Biochemist: The target is a lactoylglutathione lyase-like lyase from Pseudomonas: MIGYVMIGSNDIKKSRRFYDPLMKFLGAAPKATASDERVAYVPAGGSPVLALTRPYNGEPASAGNGTMIALPVASRSLVEEAYALVLSLGAVDDGAPGVRSDGVNSFYSCYFRDTVGNKLCICHFG

The starting nanobody, numbered sequentially along its chain, is: QVQLQESGGGLVQAGGSLRLSCAASGSISSSDVMGWYRQAPGKQREFVAISNGDKTYYAGSVKGRFTISRDNAKNTVYLQMNSLEPEDTAVYYCNVVRDYRFYWGQGTQVTVSA

The two are predicted to dock like this:
Amino acid sequence: MIGYVMIGSNDIKKSRRFYDPLMKFLGAAPKATASDERVAYVPAGGSPVLALTRPYNGEPASAGNGTMIALPVASRSLVEEAYALVLSLGAVDDGAPGVRSDGVNSFYSCYFRDTVGNKLCICHFG
Amino acid sequence: QVQLQESGGGLVQAGGSLRLSCAASGSISSSDVMGWYRQAPGKQREFVAISNGDKTYYAGSVKGRFTISRDNAKNTVYLQMNSLEPEDTAVYYCNVVRDYRFYWGQGTQVTVSA
């Protein structure tokens, strides 16, 4: 399906202060390139799922309006803990944890923007 | 390490109010994220309220009825619970997130009778 998602960053060290703790909470460890221009987050025994990079074209990175990255977790409690964690890391709230789908399977999610405006979601299908 | 102690739980009739307190053993800074969660019998623990700096966040089921506040000088976070309903019956837990670590209290029982 999706191999991984790439997020552009103008300051990789600063972006890592936000994403290293979040991705560790989600079970993925940072793996930086030798040049420190790119960081990938890799689950144990897996392939990269999210990466940070300076834009290839040399232009400043920006948040993509209408783009949102959803990161799944195994329980509703983990959605709530991730929400508290990202707020502690300087995230901007964009929707507190709650049910968003009313079908047979609940979609439980929170929404936030990272410190530079990229929109993310932590979600649980159940 | 932060140690948390909740207090103020008890039995209250529907429509009543309670104020929960959570005292922290160490200094609380404005960058600490503090919160209240609850767990009713047979249910998963759920988010109630979070305080982060000057901003507060609430679960939909308690918005407008509950108010989280903090007094950093006293290292204490509060939950004012108004218009209580029987479905608010649960053990209420205090939480602090600091340096990507989670610290939890032992909980205080709130029981709302019809």

Where do they meet?

Structural biologist: Mainly on the target's helical residues P21, F25 and a stretch from S77 to L89, beside D93 in a strand and A96 and P97 in a loop. All structures and binding effects here are computed, not measured.

Biochemist: Take the binder's D99Q, in CDR3. The aspartate has no stable contact with the target.

Structural biologist: It is predicted to be neutral. Glutamine finds no steady partner either, and the binder's N52 loses a hydrogen bond to the target's L87 backbone. The starting design remains the running best.

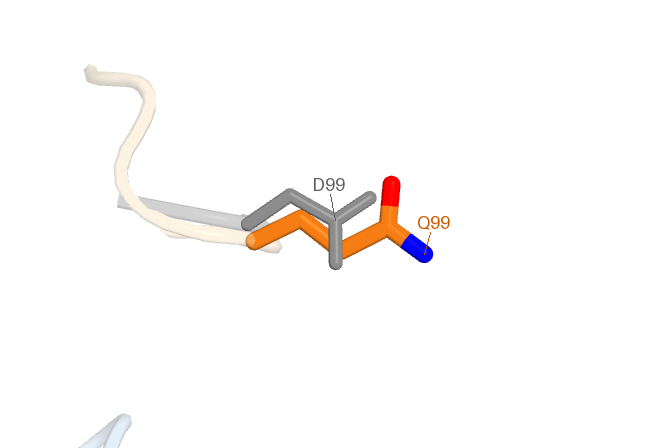
D99Q, with no target residue near enough to draw; close-ups show old side chains in gray, new ones in orange and target residues in blue. In every panel, a dashed line is a polar contact in that particular model; the text counts only contacts that most of the models share.

Biochemist: And F102K? That CDR3 phenylalanine rests against the target's F25 and E81.

Structural biologist: Computed binding goes down sharply, and no reliable pose emerges. A charged, flexible chain is probably a poor substitute for a ring beside F25.

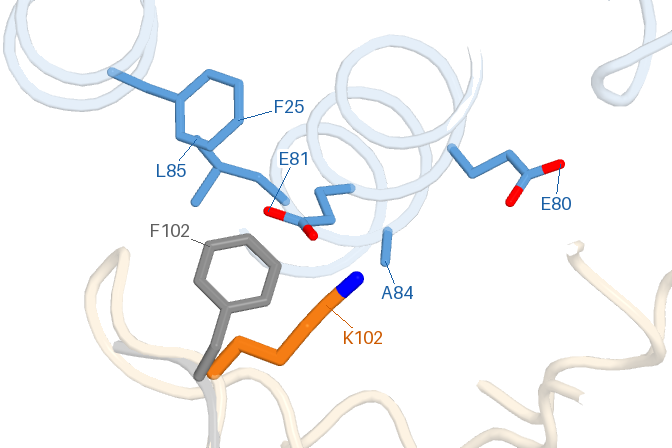
F102K, overlaid on the earlier pose, with target F25, E81 and L85.

Biochemist: What about Y100A in CDR3, where tyrosine touches the target's P21?

Structural biologist: Computed binding goes up, making this the running best. Alanine still reaches P21, although the N52 hydrogen bond disappears. The large ring may simply be more than this spot needs.

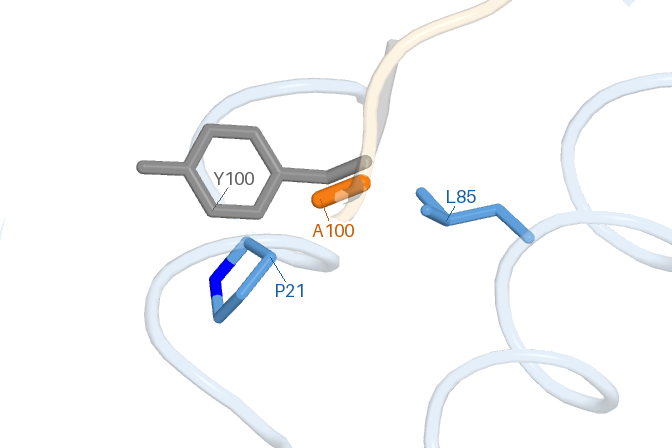
Y100A beside target P21 and L85.

Biochemist: In CDR2, I50 lies on the target's Y83 and A84, and Y57 on its Y83, L87 and D93. What does I50M+Y57H do?

Structural biologist: The pair is predicted to be beneficial and is carried forward. The pose shifts: M50 keeps the same partners, while H57 hydrogen-bonds to the target's E80 and contacts Y83, A96 and P97. The binder's K55 gains a salt bridge to D93, and its A100 gains L85 and a backbone hydrogen bond to S88. These may outweigh the framework's lost backbone bonds to S77 and E80, but neither mutation can take sole credit.

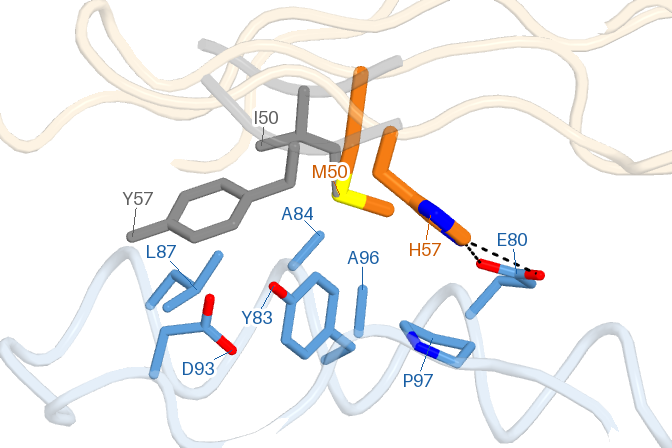
I50M+Y57H with target E80, Y83, A84, A96 and P97.

Biochemist: S31M+F102R? S31 in CDR1 grazes the target's L87 and S88, and F102 now covers F25, E81 and L85.

Structural biologist: Computed binding goes down steeply. M31 only skims the surface. R102 hydrogen-bonds to the E81 backbone but leaves F25 and L85, and the binder's A100 loses L85, S88 and L89. Losing the ring is the likelier cause, given F102K.

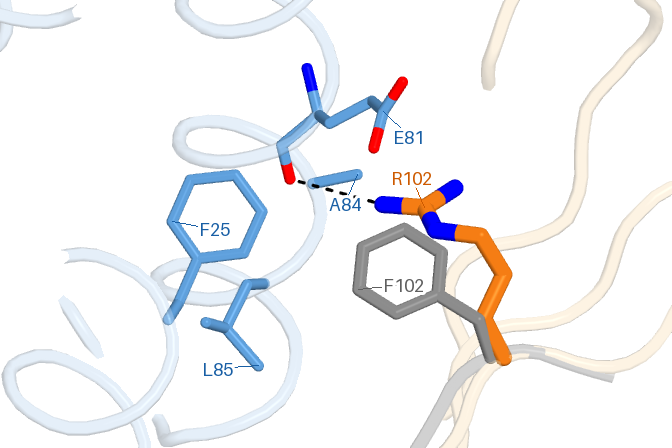
F102R with target F25, E81 and L85.

Biochemist: How does M50Y fare, replacing the methionine on the target's Y83 and A84?

Structural biologist: It is predicted to be strongly deleterious. Tyrosine keeps both partners and adds a hydrogen bond to the target's E80 backbone, so the contacts don't explain it. Perhaps a rigid ring fits less comfortably here.

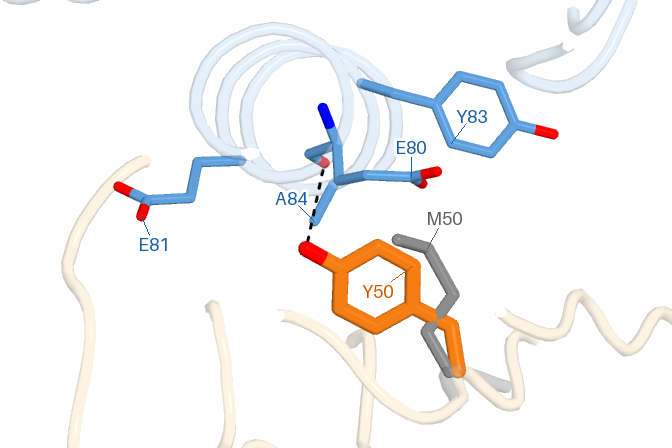
M50Y with target E80, Y83 and A84.

Biochemist: Consider K55H+V97F. K55 in CDR2 pairs with the target's D93, and V97 in CDR3 sits on its A84 and S88.

Structural biologist: Computed binding goes down a long way, leaving no trustworthy pose. Histidine, mostly uncharged, may forfeit the salt bridge, and phenylalanine may crowd the helix. Either could be responsible.

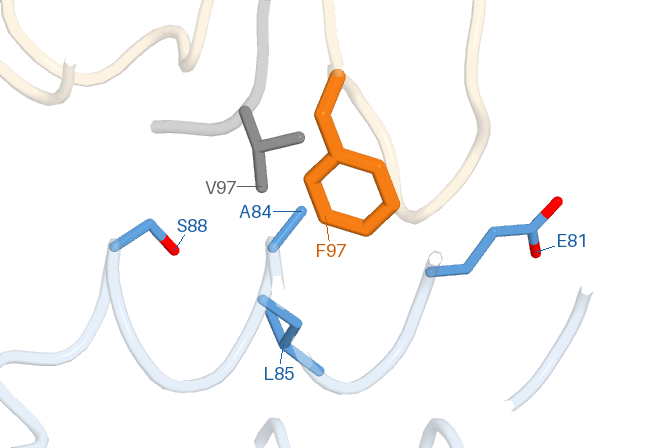
V97F with target A84, L85 and S88.

Biochemist: What does D99Q do in this background, where D99 brushes the target's S88 and L89?

Structural biologist: Here it is predicted to be beneficial, and it joins the running best. Glutamine makes the same faint contacts, so they offer no explanation. Removing a charge near the helix might matter more in the shifted pose.

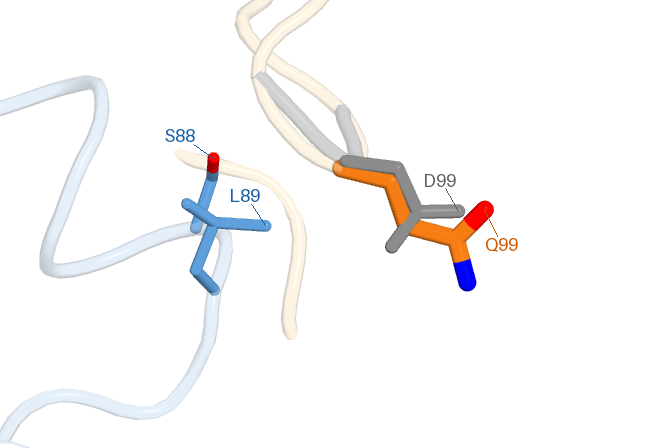
D99Q near target S88 and L89.

Biochemist: And S31Q, where serine only just reaches the target's S88?

Structural biologist: The prediction is neutral, so serine stays. Glutamine settles against S88, but contact at this edge seems to add little.

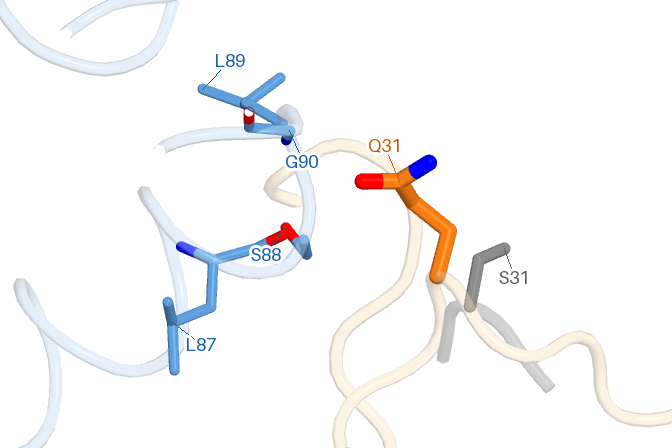
S31Q with target L87, S88 and L89.

Biochemist: V33L? That CDR1 valine nestles against the target's A84, L87 and S88.

Structural biologist: Computed binding goes down markedly. Leucine touches the same residues, but the binder's H57 loses Y83. The longer side chain may hold the helix too far away.

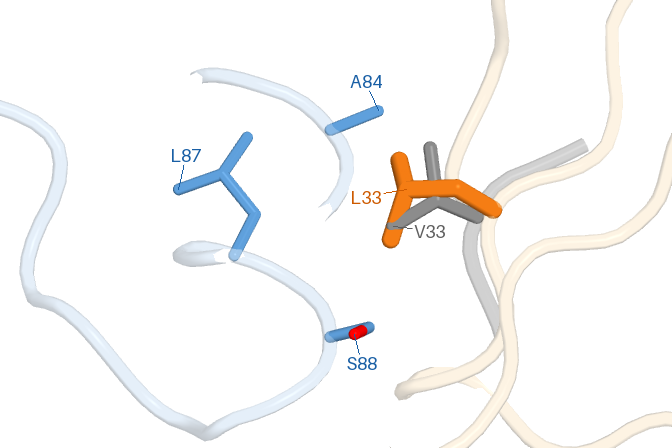
V33L with target A84, L87 and S88.

Biochemist: A100 touches the target's P21, L85 and L89, and its backbone bonds to S88. What about A100S?

Structural biologist: That is predicted to be deleterious, though every contact persists. A hydroxyl probably pays a price for shedding water among these nonpolar neighbors.

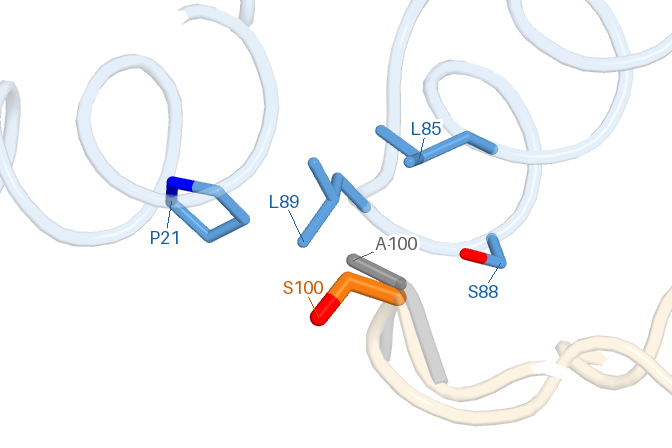
A100S with target P21, L85, S88 and L89.

Biochemist: What of V33L+V97A? Both valines meet the target's A84 and S88, and V33 also meets L87.

Structural biologist: The pair is predicted to be highly deleterious, with no dependable pose. V33L is already costly alone, and shrinking position 97 fails to rescue it.

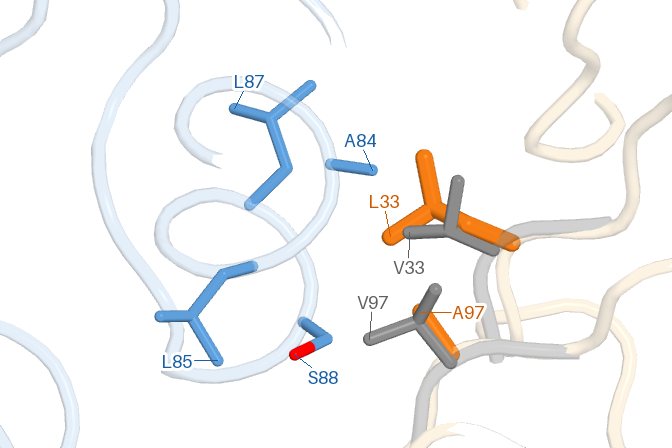
V33L+V97A with target A84, L87 and S88.

Biochemist: How about H57Y? Histidine hydrogen-bonds to the target's E80 and lies against Y83, A96 and P97.

Structural biologist: Computed binding goes down substantially. Tyrosine keeps Y83 and A96 and bonds to D93, but gives up E80 and P97. So histidine itself matters alongside M50, probably because its compact ring can reach E80 while fitting against the loop.

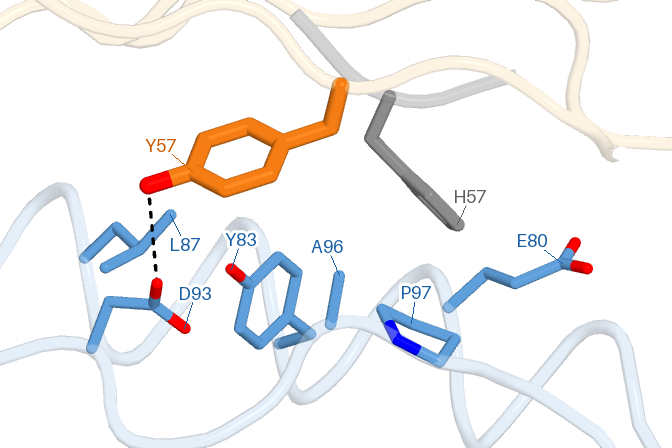
H57Y with target E80, Y83, D93, A96 and P97.

Biochemist: R98I+F102V, in CDR3? R98 glances off the target's S88, while F102 covers F25, E81 and L85.

Structural biologist: They are predicted to be severely deleterious, and the pose becomes uncertain. Valine may be too short to span the phenylalanine's patch, although R98I could contribute.

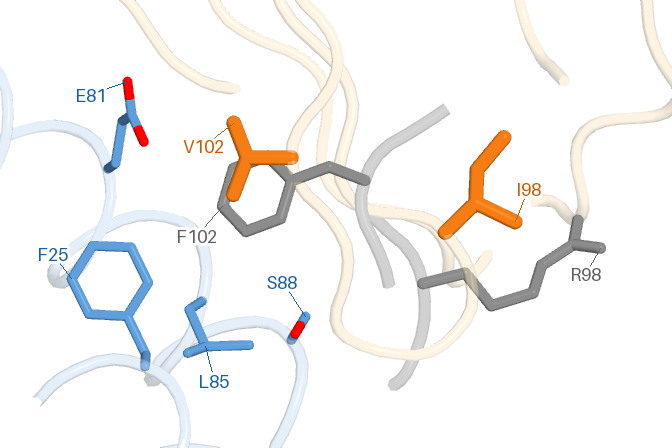
R98I+F102V with target F25, E81, L85 and S88.

Biochemist: And F102Y, adding a hydroxyl to the ring on that same patch?

Structural biologist: Computed binding goes down. Tyrosine keeps the target's L85 and hydrogen-bonds to the E81 backbone, but loses F25. As with arginine, a polar bond apparently cannot replace that nonpolar contact.

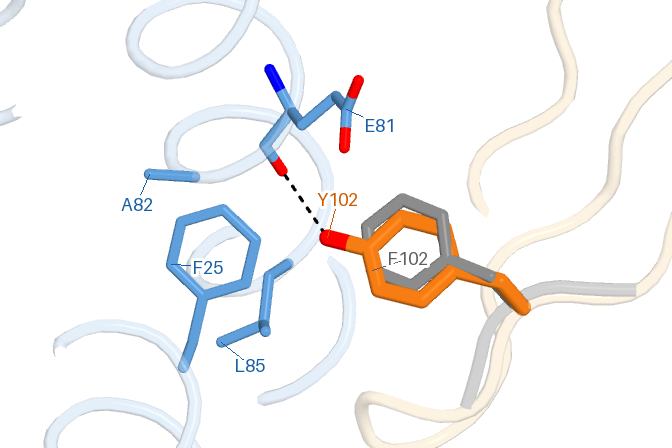
F102Y with target F25, E81 and L85.

Biochemist: What happens with I28T+Q99D? I28 in CDR1 has no lasting target contact, and Q99 lightly touches the target's S88 and L89.

Structural biologist: The combination is predicted to be deleterious. Neither new residue holds a contact. The binder's V97 trades A84 for L85, and its A100 loses L85 and the S88 bond. That fits a preference for glutamine at 99, though I28T may share the blame.

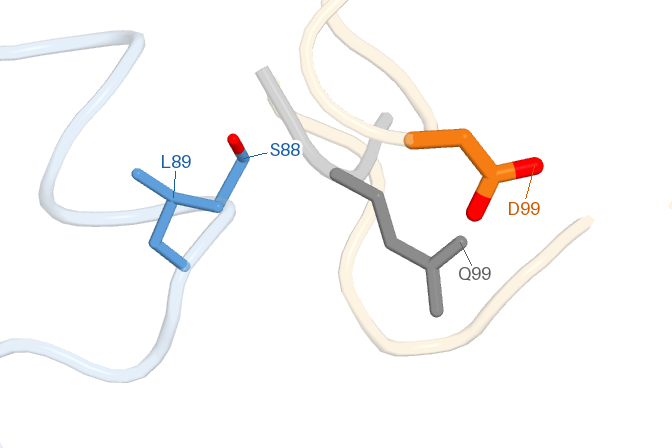
Q99D near target S88 and L89.

Biochemist: H57L, replacing the histidine among the target's E80, Y83, A96 and P97?

Structural biologist: Computed binding goes down heavily. Leucine retains only P97. Its side chain cannot hydrogen-bond, and like tyrosine it loses E80, which suggests that this interaction matters.

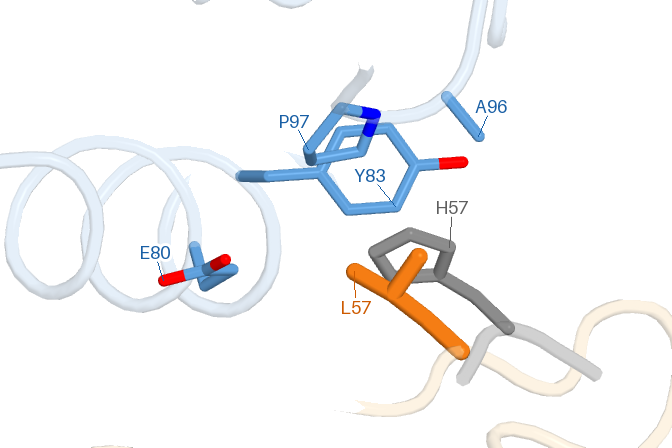
H57L with target E80, Y83, A96 and P97.

Biochemist: And N52S in CDR2, where asparagine leans on the target's L87?

Structural biologist: It is predicted to be neutral and is not kept. Serine hardly reaches L87, so that contact seems to contribute little.

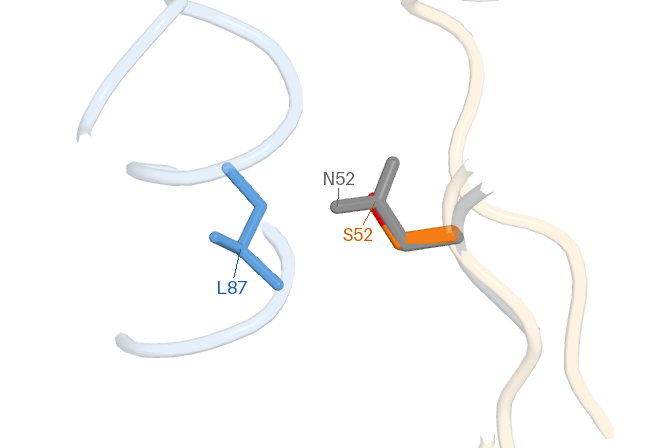
N52S beside target L87.

Biochemist: What about V33P+V97A? The valines share the target's A84 and S88, with V33 also on L87.

Structural biologist: Computed binding goes down greatly. Both positions lose S88, the binder's H57 loses A96, and its A100 loses L85, while framework F47 picks up S77. The pair probably fits the helix less snugly, but their effects can't be separated.

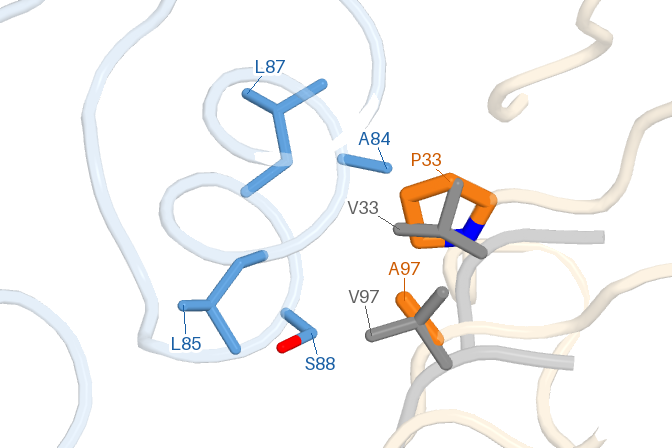
V33P+V97A with target A84, L87 and S88.

Biochemist: Which design is best overall?

Structural biologist: The one carrying I50M+Y57H+D99Q+Y100A. Its computed binding is far above the start's, and its interface is confidently predicted: QVQLQESGGGLVQAGGSLRLSCAASGSISSSDVMGWYRQAPGKQREFVAMSNGDKTHYAGSVKGRFTISRDNAKNTVYLQMNSLEPEDTAVYYCNVVRQARFYWGQGTQVTVSA

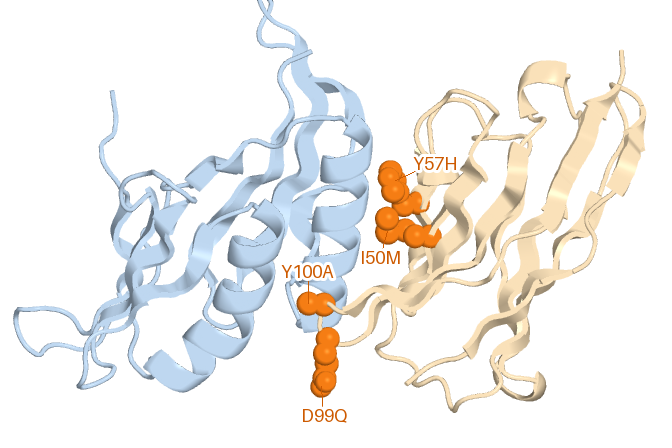
The final complex, with the target in pale blue, the binder in pale orange and the changed side chains as orange spheres.

Biochemist: So what does this target want from a binder?

Structural biologist: The predictions favor closely fitted nonpolar side chains along its helix: valines at binder positions 33 and 97 over A84 and S88, methionine at 50 on Y83 and A84, alanine at 100 among P21, L85 and L89, and phenylalanine at 102 on F25 and L85. Histidine at 57 supplies a hydrogen bond to E80, and lysine at 55 pairs with D93, though its value is never isolated. Glutamine is preferred to aspartate at 99 in the final pose, while 31 and 52 tolerate the polar swaps tried.

They disfavor extra bulk at 33, tyrosine at 50, tyrosine or leucine at 57, a hydroxyl at 100, and charged or polar groups at 102. A new hydrogen bond is no assurance of better predicted binding, especially when it displaces a well-fitted contact.